The starting design was a nanobody modelled against translation initiation factor 1A 1, with all three of its CDR loops resting on a largely acidic surface.

Target sequence: MSDDENRGSHDLRMPDDDEVFAVVTNMLGANRVTVRCADGNERTARIPGRMQKRIWIREDDVVLVEPWDWQDEKGDITWRYEKSEADQLREEGRIR

Starting nanobody: EVQLVESGGGLVQAGGSLRLSCVASGIDRLSKRMAWYRQPPGNERDWVATIKGDVTTYADSVKGRFTVSRDNAKNTLYLQMNSLEPEDTATYYCWDARFAIWGQGTLVTVSS

Predicted structure:
Amino acid sequence: MSDDENRGSHDLRMPDDDEVFAVVTNMLGANRVTVRCADGNERTARIPGRMQKRIWIREDDVVLVEPWDWQDEKGDITWRYEKSEADQLREEGRIR
Amino acid sequence: EVQLVESGGGLVQAGGSLRLSCVASGIDRLSKRMAWYRQPPGNERDWVATIKGDVTTYADSVKGRFTVSRDNAKNTLYLQMNSLEPEDTATYYCWDARFAIWGQGTLVTVSS
């Protein structure tokens, strides 16, 4: 069973209540991406300025997205997982 | 560890009503974003309804018949199902968007 060591994912950053897991599916330019979110929604997400200078976001990255309160089809990327972390999330069934 | 447990399923005649419950444990309060899905026999799991805070949205096939609500004091999400049809026969699942986890499901069978 792939979840044999699921201890509540204590070492992984888990979403805050306003965040959801997502996969980057398309780069749109202008610091925006399309994401497929774990809640079943496709969203356009913005890469915030603080991340643009430090973190390279690419297609197939697993990220956290905070949907906008008044425009749920849009959101901000708040975190990018490293490959080993993304693999763990997929093994746990939290993202595809 | 966060777990979701659905209950309230059963056999009901067409036109009848059922209320499903989804109790969340391992957390102090329900997540802002939760959903109900259903899997008809031999078919894929289909989206039924989503709650985000106080905002609810519904699949066209259940709109006007099903209502999602929550009781934060009991850490429980509800699905009130009215005017049930045989096509509503399915295993119903509760889903938590924050943790991306499913409950075990509860079977609803609607007879003609």

Every structure and every conclusion about binding here came from computation rather than measurement. Residues are numbered sequentially along each chain, not by an antibody scheme, and substitutions always refer to the binder.

In CDR1, K32 formed salt bridges with target D18 and D69, while R33 and CDR2's K52 both paired with target D72. In CDR3, W95 lay against target A38 and D39, R98 ran along target P15 to D17, and A100 met target F21 and R94.

The first mutant was R33I/V55I/F99Y. Besides its salt bridge, R33 had touched target P67 and sat near the like charge of target R43. V55 had no steady contact, and F99 touched target M14 and bonded through its backbone to target R94. With these substitutions, the binder ended up with far better predicted binding, and this became the parent sequence. The pose shifted: I33 lay against target D18 and D39, I55 reached target D72, and Y99 kept the backbone bond. Binder framework residues Y37 and W47 gained hydrogen bonds to the target backbone at A38 and D39. Relief of charge repulsion may have helped, but no single substitution could be credited.

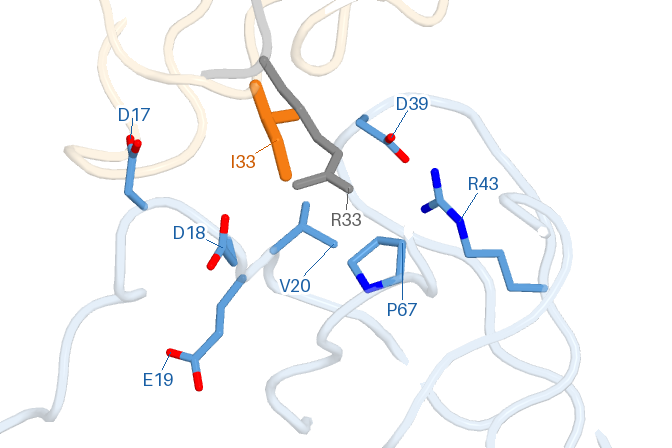
R33I, with the old side chain in gray, the new one in orange, and target residues including D18, D39 and R43 in blue. Throughout, dashed lines are the polar contacts of just the one model drawn; the discussion ignores those that don't recur across predictions.

I33V/T50V/Y99A altered I33, on target D18 and D39; T50, hydrogen-bonded to the backbone of target D39; and Y99, bonded to target R94. The set was expected to weaken the complex greatly. No reliable pose emerged, so the cause was uncertain, though valine lacks threonine's hydrogen-bonding hydroxyl.

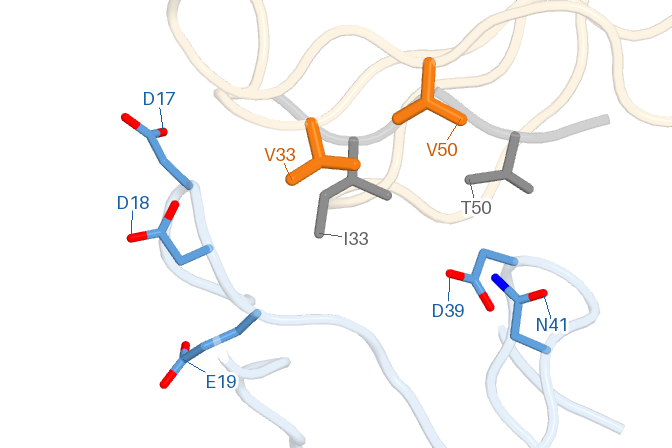
I33V and T50V with target D18, D39 and N41.

K32N/T57N/W95V replaced the lysine paired with target D69, the CDR2 threonine bonded to target N41, and the tryptophan on target A38 and D39. The predicted verdict was a severely impaired binder. It could not be placed with confidence, plausibly because a positive charge and a broad ring were removed together.

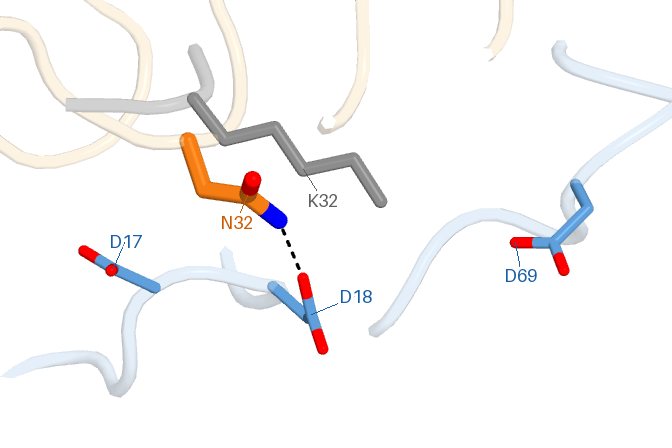
K32N with target D17, D18 and D69.

In S31H/I55P/A97H, the original S31 had grazed target D17, I55 had touched target D72, and A97 had brushed target P15, E19 and V20. This mutant was predicted to bind far less tightly than the parent sequence. H31 stayed peripheral, while H97 met target D17 and V20 and bonded to the backbone of target E19. However, P55 lost its contact, and binder K52 lost a hydrogen bond to the backbone of target W68. Proline's rigidity may have disturbed CDR2, or histidine may have crowded CDR3.

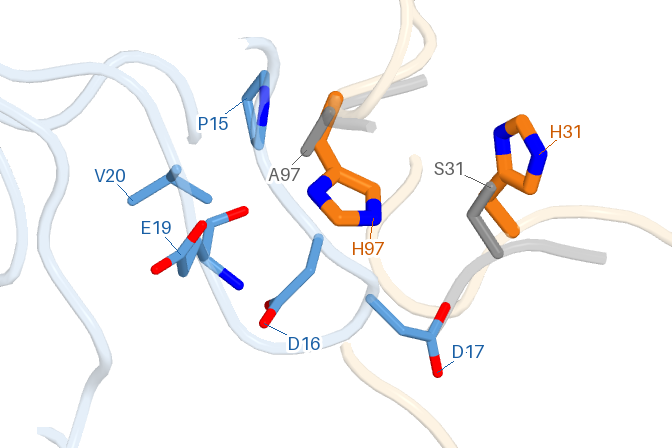
A97H and S31H with target D17, E19 and V20.

T50R exchanged the small residue on target D39 for a long, positive one. In a word, the prediction was worse, and by a wide margin. No dependable pose was found. Although arginine might seem a natural partner for aspartate, the threonine had bonded to the backbone, and there was probably little room for more.

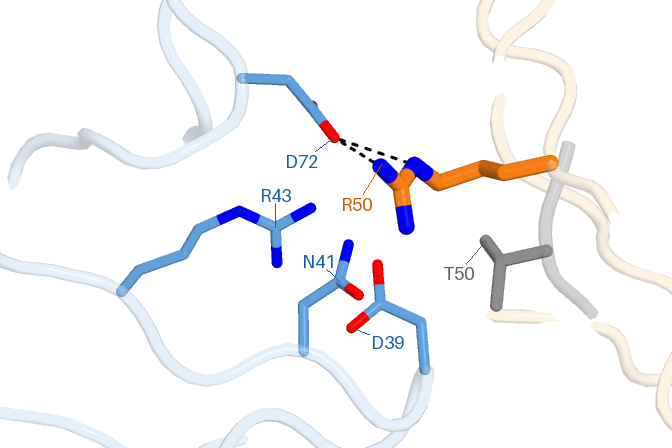
T50R with target D39, N41, R43 and D72.

I33Q put an amide where isoleucine had rested on target D18 and D39. The binder ended up with much poorer predicted binding. Q33 hydrogen-bonded to target D39, but the pose moved, costing binder K32 its salt bridge to target D69 and binder Y37 and W47 their bonds to the target backbone. Isoleucine's shape apparently supported an arrangement worth more than the new bond.

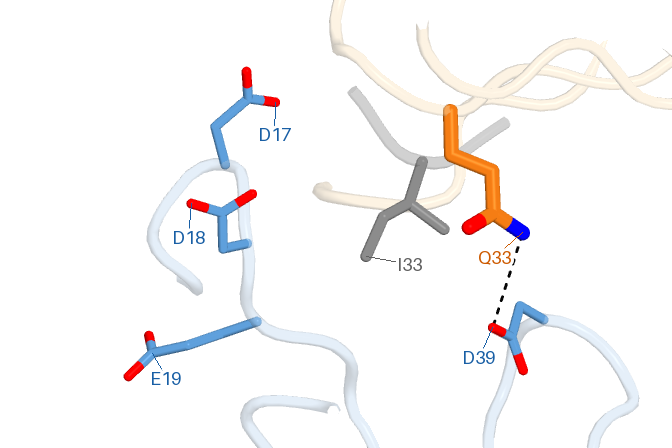
I33Q with target D18 and D39.

R98V removed the CDR3 arginine lying along target D16 and D17. It was expected to leave the complex about as strong as before, and was not carried forward. V98 only skimmed target M14 to D17, suggesting that the arginine had contributed little despite its acidic neighbors.

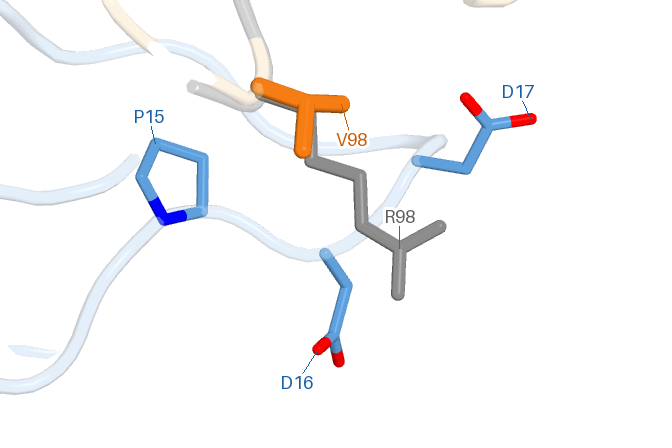
R98V with target P15, D16 and D17.

I33T kept the branching of the isoleucine on target D18 and D39 in a smaller, polar side chain. The computed verdict was a greatly impaired binder. With no trustworthy pose to inspect, the likely lesson was that branching could not replace nonpolar bulk.

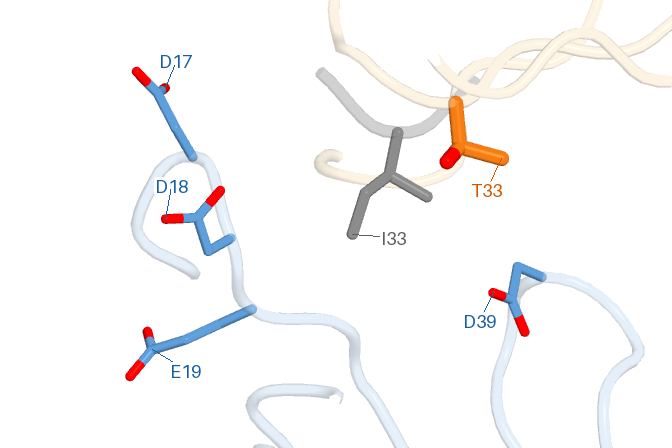
I33T with target D17, D18, E19 and D39.

R29F/I33R/K52R changed R29, which had no steady contact; I33, on target D18 and D39; and K52, which touched target P67, bonded to the backbone of target W68 and paired with target D72. The mutant was predicted to bind much less tightly than the parent sequence. Its placement was unresolved. Restoring arginine at 33 was a plausible cause, though the effects could not be separated.

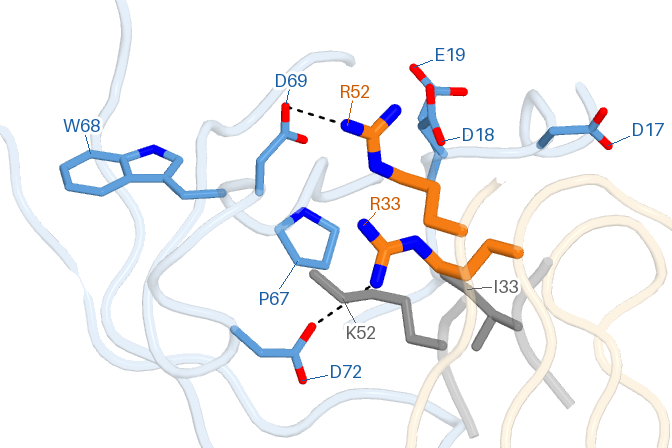
I33R and K52R with target D18, P67, W68 and D72.

S31N/I33L/T57Y replaced residues that had grazed target D17, rested on target D18 and D39, and bonded to target N41, respectively. Summed up briefly, the prediction was far worse. No convincing pose formed. Leucine's different branching or tyrosine's bulk could have spoiled the fit.

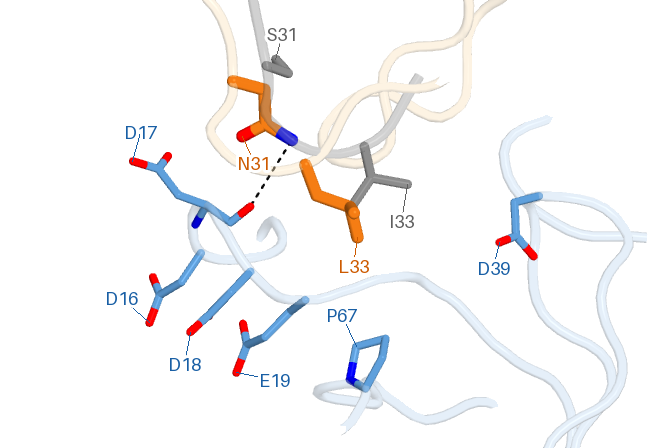
I33L and S31N with target D17, D18 and D39.

T50R/Y99D/A100W altered the threonine on target D39, the tyrosine bonded to target R94, and the alanine against target F21 and R94. Here the binder ended up far weaker in the prediction, without a credible pose. T50R had done the same alone, so little could be inferred about the other substitutions.

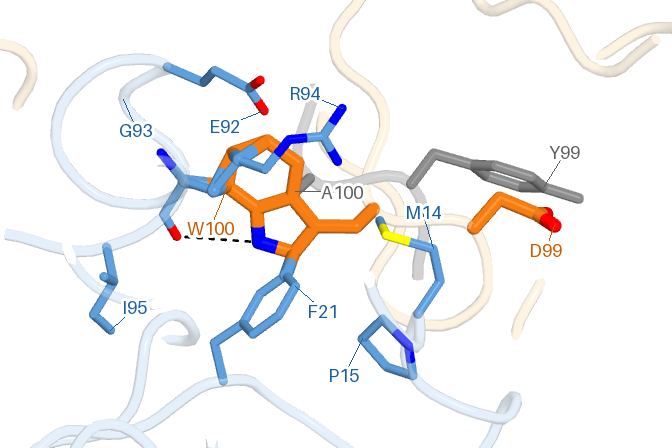
A100W and Y99D with target M14, F21 and R94.

W95R replaced the aromatic ring covering target A38 and D39. It was expected to weaken the complex substantially. R95 still touched target A38 and bonded to the target backbone at A38 and R94, but binder I33, W47 and I55 each lost packing. A flexible, charged chain seemed a poor substitute for a flat ring.

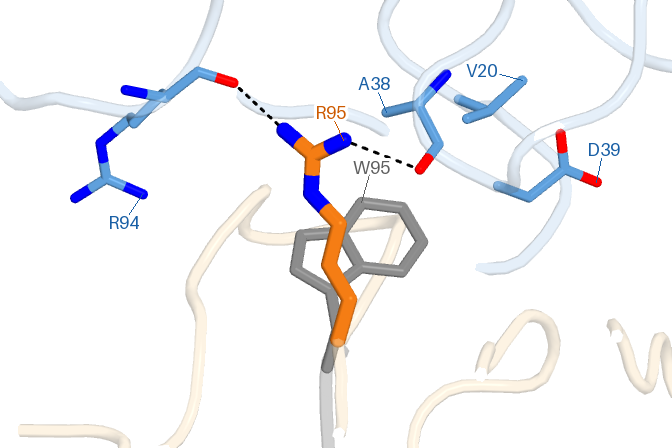
W95R with target V20, A38, D39 and R94.

S31Y enlarged the serine at the fringe of target D17. The predicted verdict was a heavily impaired binder. Y31 packed against target D16 and D17 and hydrogen-bonded to the target backbone from P15 to D17, while binder R98 lost its packing on target D16. These mostly favorable-looking contacts did not explain the result.

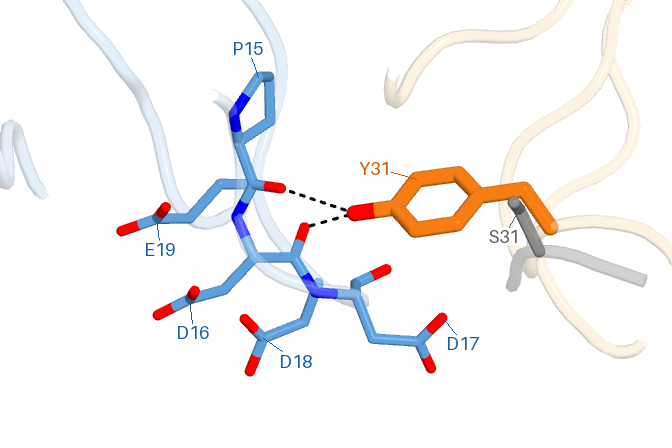
S31Y with target P15, D16 and D17.

T50Y moved the hydroxyl of the residue bonded to target D39 onto a large ring. Taken alone, it was predicted to bind far less tightly than the parent sequence. The pose became uncertain, as with arginine, again suggesting a cramped site.

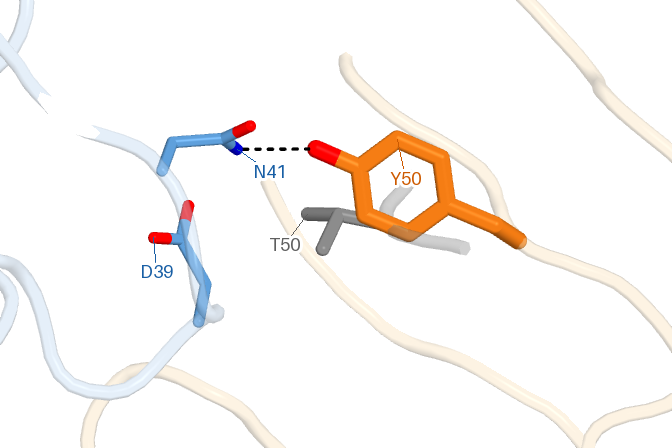
T50Y with target D39 and N41.

K52R, now by itself, lengthened the positive residue contacting target P67, W68 and D72. In a word, the prediction was better, and this mutant became the parent sequence. R52 kept all those contacts, although it came near the positive target R43 and binder I33 lost its contact with target D18. Arginine's broad guanidinium group may have bridged target W68 and D72 more comfortably, but the contacts alone did not show why it gained.

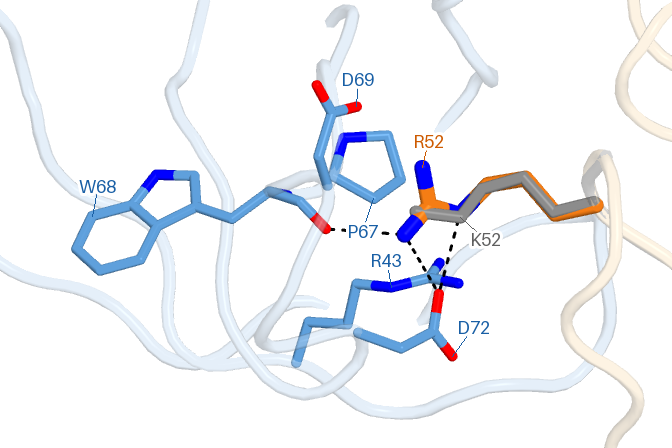
K52R with target R43, P67, W68 and D72.

I33N/T50H/R52H changed both the isoleucine and the threonine on target D39, along with the arginine paired with target D72. The binder ended up with far poorer modelled binding and no settled pose. Polarity at 33 and bulk at 50 had each been costly before, and a mostly neutral histidine at 52 would probably not sustain the salt bridge.

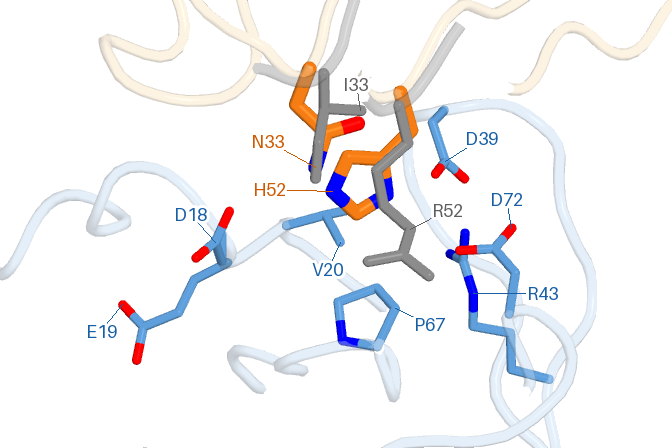
R52H and I33N with target D39, P67 and D72.

A97V enlarged the alanine that lightly touched target P15, E19 and V20. It was expected to weaken the complex greatly. V97 packed against target V20 and D39, but binder W95 lost its packing on target A38 and D39, and binder W47 its packing on target D39. The added bulk appeared to displace more useful neighbors.

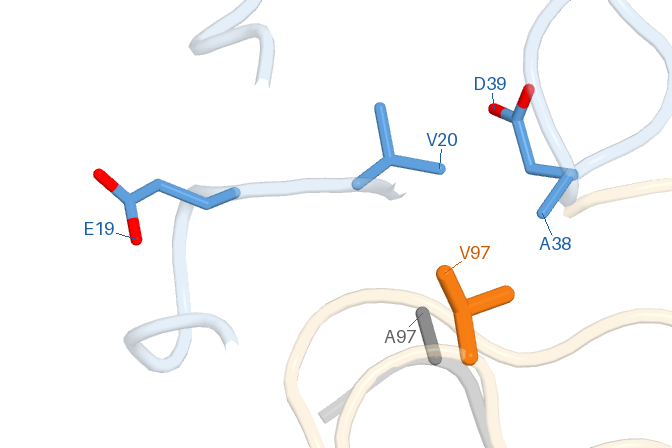
A97V with target V20, A38 and D39.

I33A/R98N/Y99F changed the residues contacting target D39, D16 and R94, respectively. The computed verdict was a much impaired binder. A33 and N98 made only glancing contacts, while F99 kept the backbone bond. Binder R52 lost its bond to target W68, and binder W95 slipped off target D39. Shrinking I33 was the likeliest cause, given that position's sensitivity, but it was not isolated.

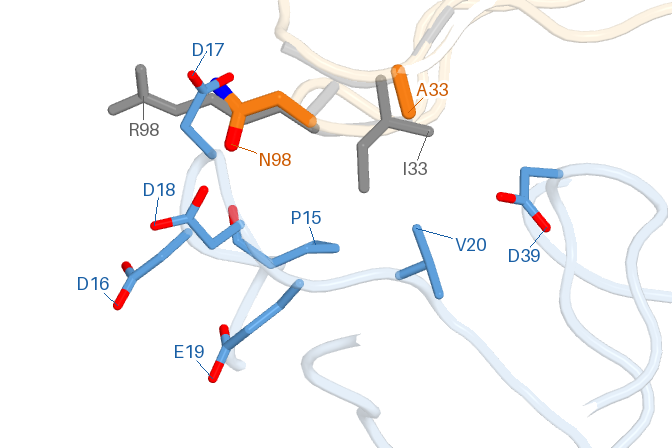
R98N and I33A with target D16, V20 and D39.

R98K swapped the arginine on target D16 for another positive residue. It was predicted to bind about as tightly as the parent sequence, which was retained. K98 kept the same contact, consistent with a tolerant position.

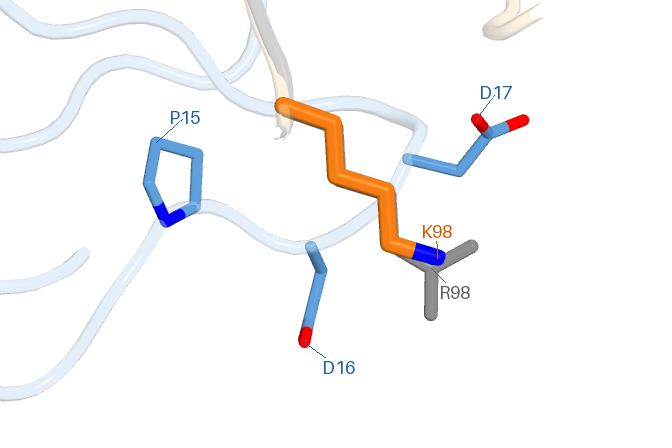
R98K with target P15, D16 and D17.

The best design overall was R33I/K52R/V55I/F99Y, with a confidently modelled interface and far better predicted binding than the start.

Final nanobody: EVQLVESGGGLVQAGGSLRLSCVASGIDRLSKIMAWYRQPPGNERDWVATIRGDITTYADSVKGRFTVSRDNAKNTLYLQMNSLEPEDTATYYCWDARYAIWGQGTLVTVSS

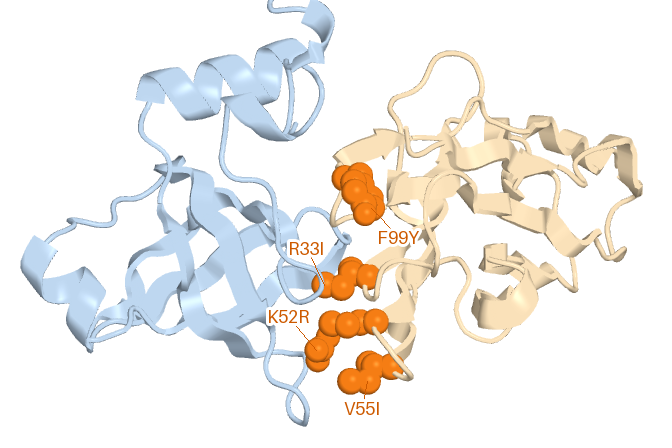
The final complex, with the target in pale blue, the binder in pale orange, and side chains that differ from the start as orange spheres.

The predictions favored a close fit around target A38 and D39, supplied by the binder's nonpolar I33, small hydroxyl-bearing T50 and aromatic W95, with framework Y37 and W47 bonding to the target backbone. They favored positive charge at particular sites: binder K32 by target D18 and D69, and arginine over lysine at 52 by target D72. Binder I55 on target D72, T57 on N41, and Y99 and A100 on R94 completed the interface, though none was tested alone. Binder position 98 accepted valine or lysine without gain. The predictions argued against enlarging binder positions 31, 50 and 97, making 33 polar, or trading the ring at 95 for a charge. On this target, extra hydrogen bonds did not make up for disturbing the packing around D39.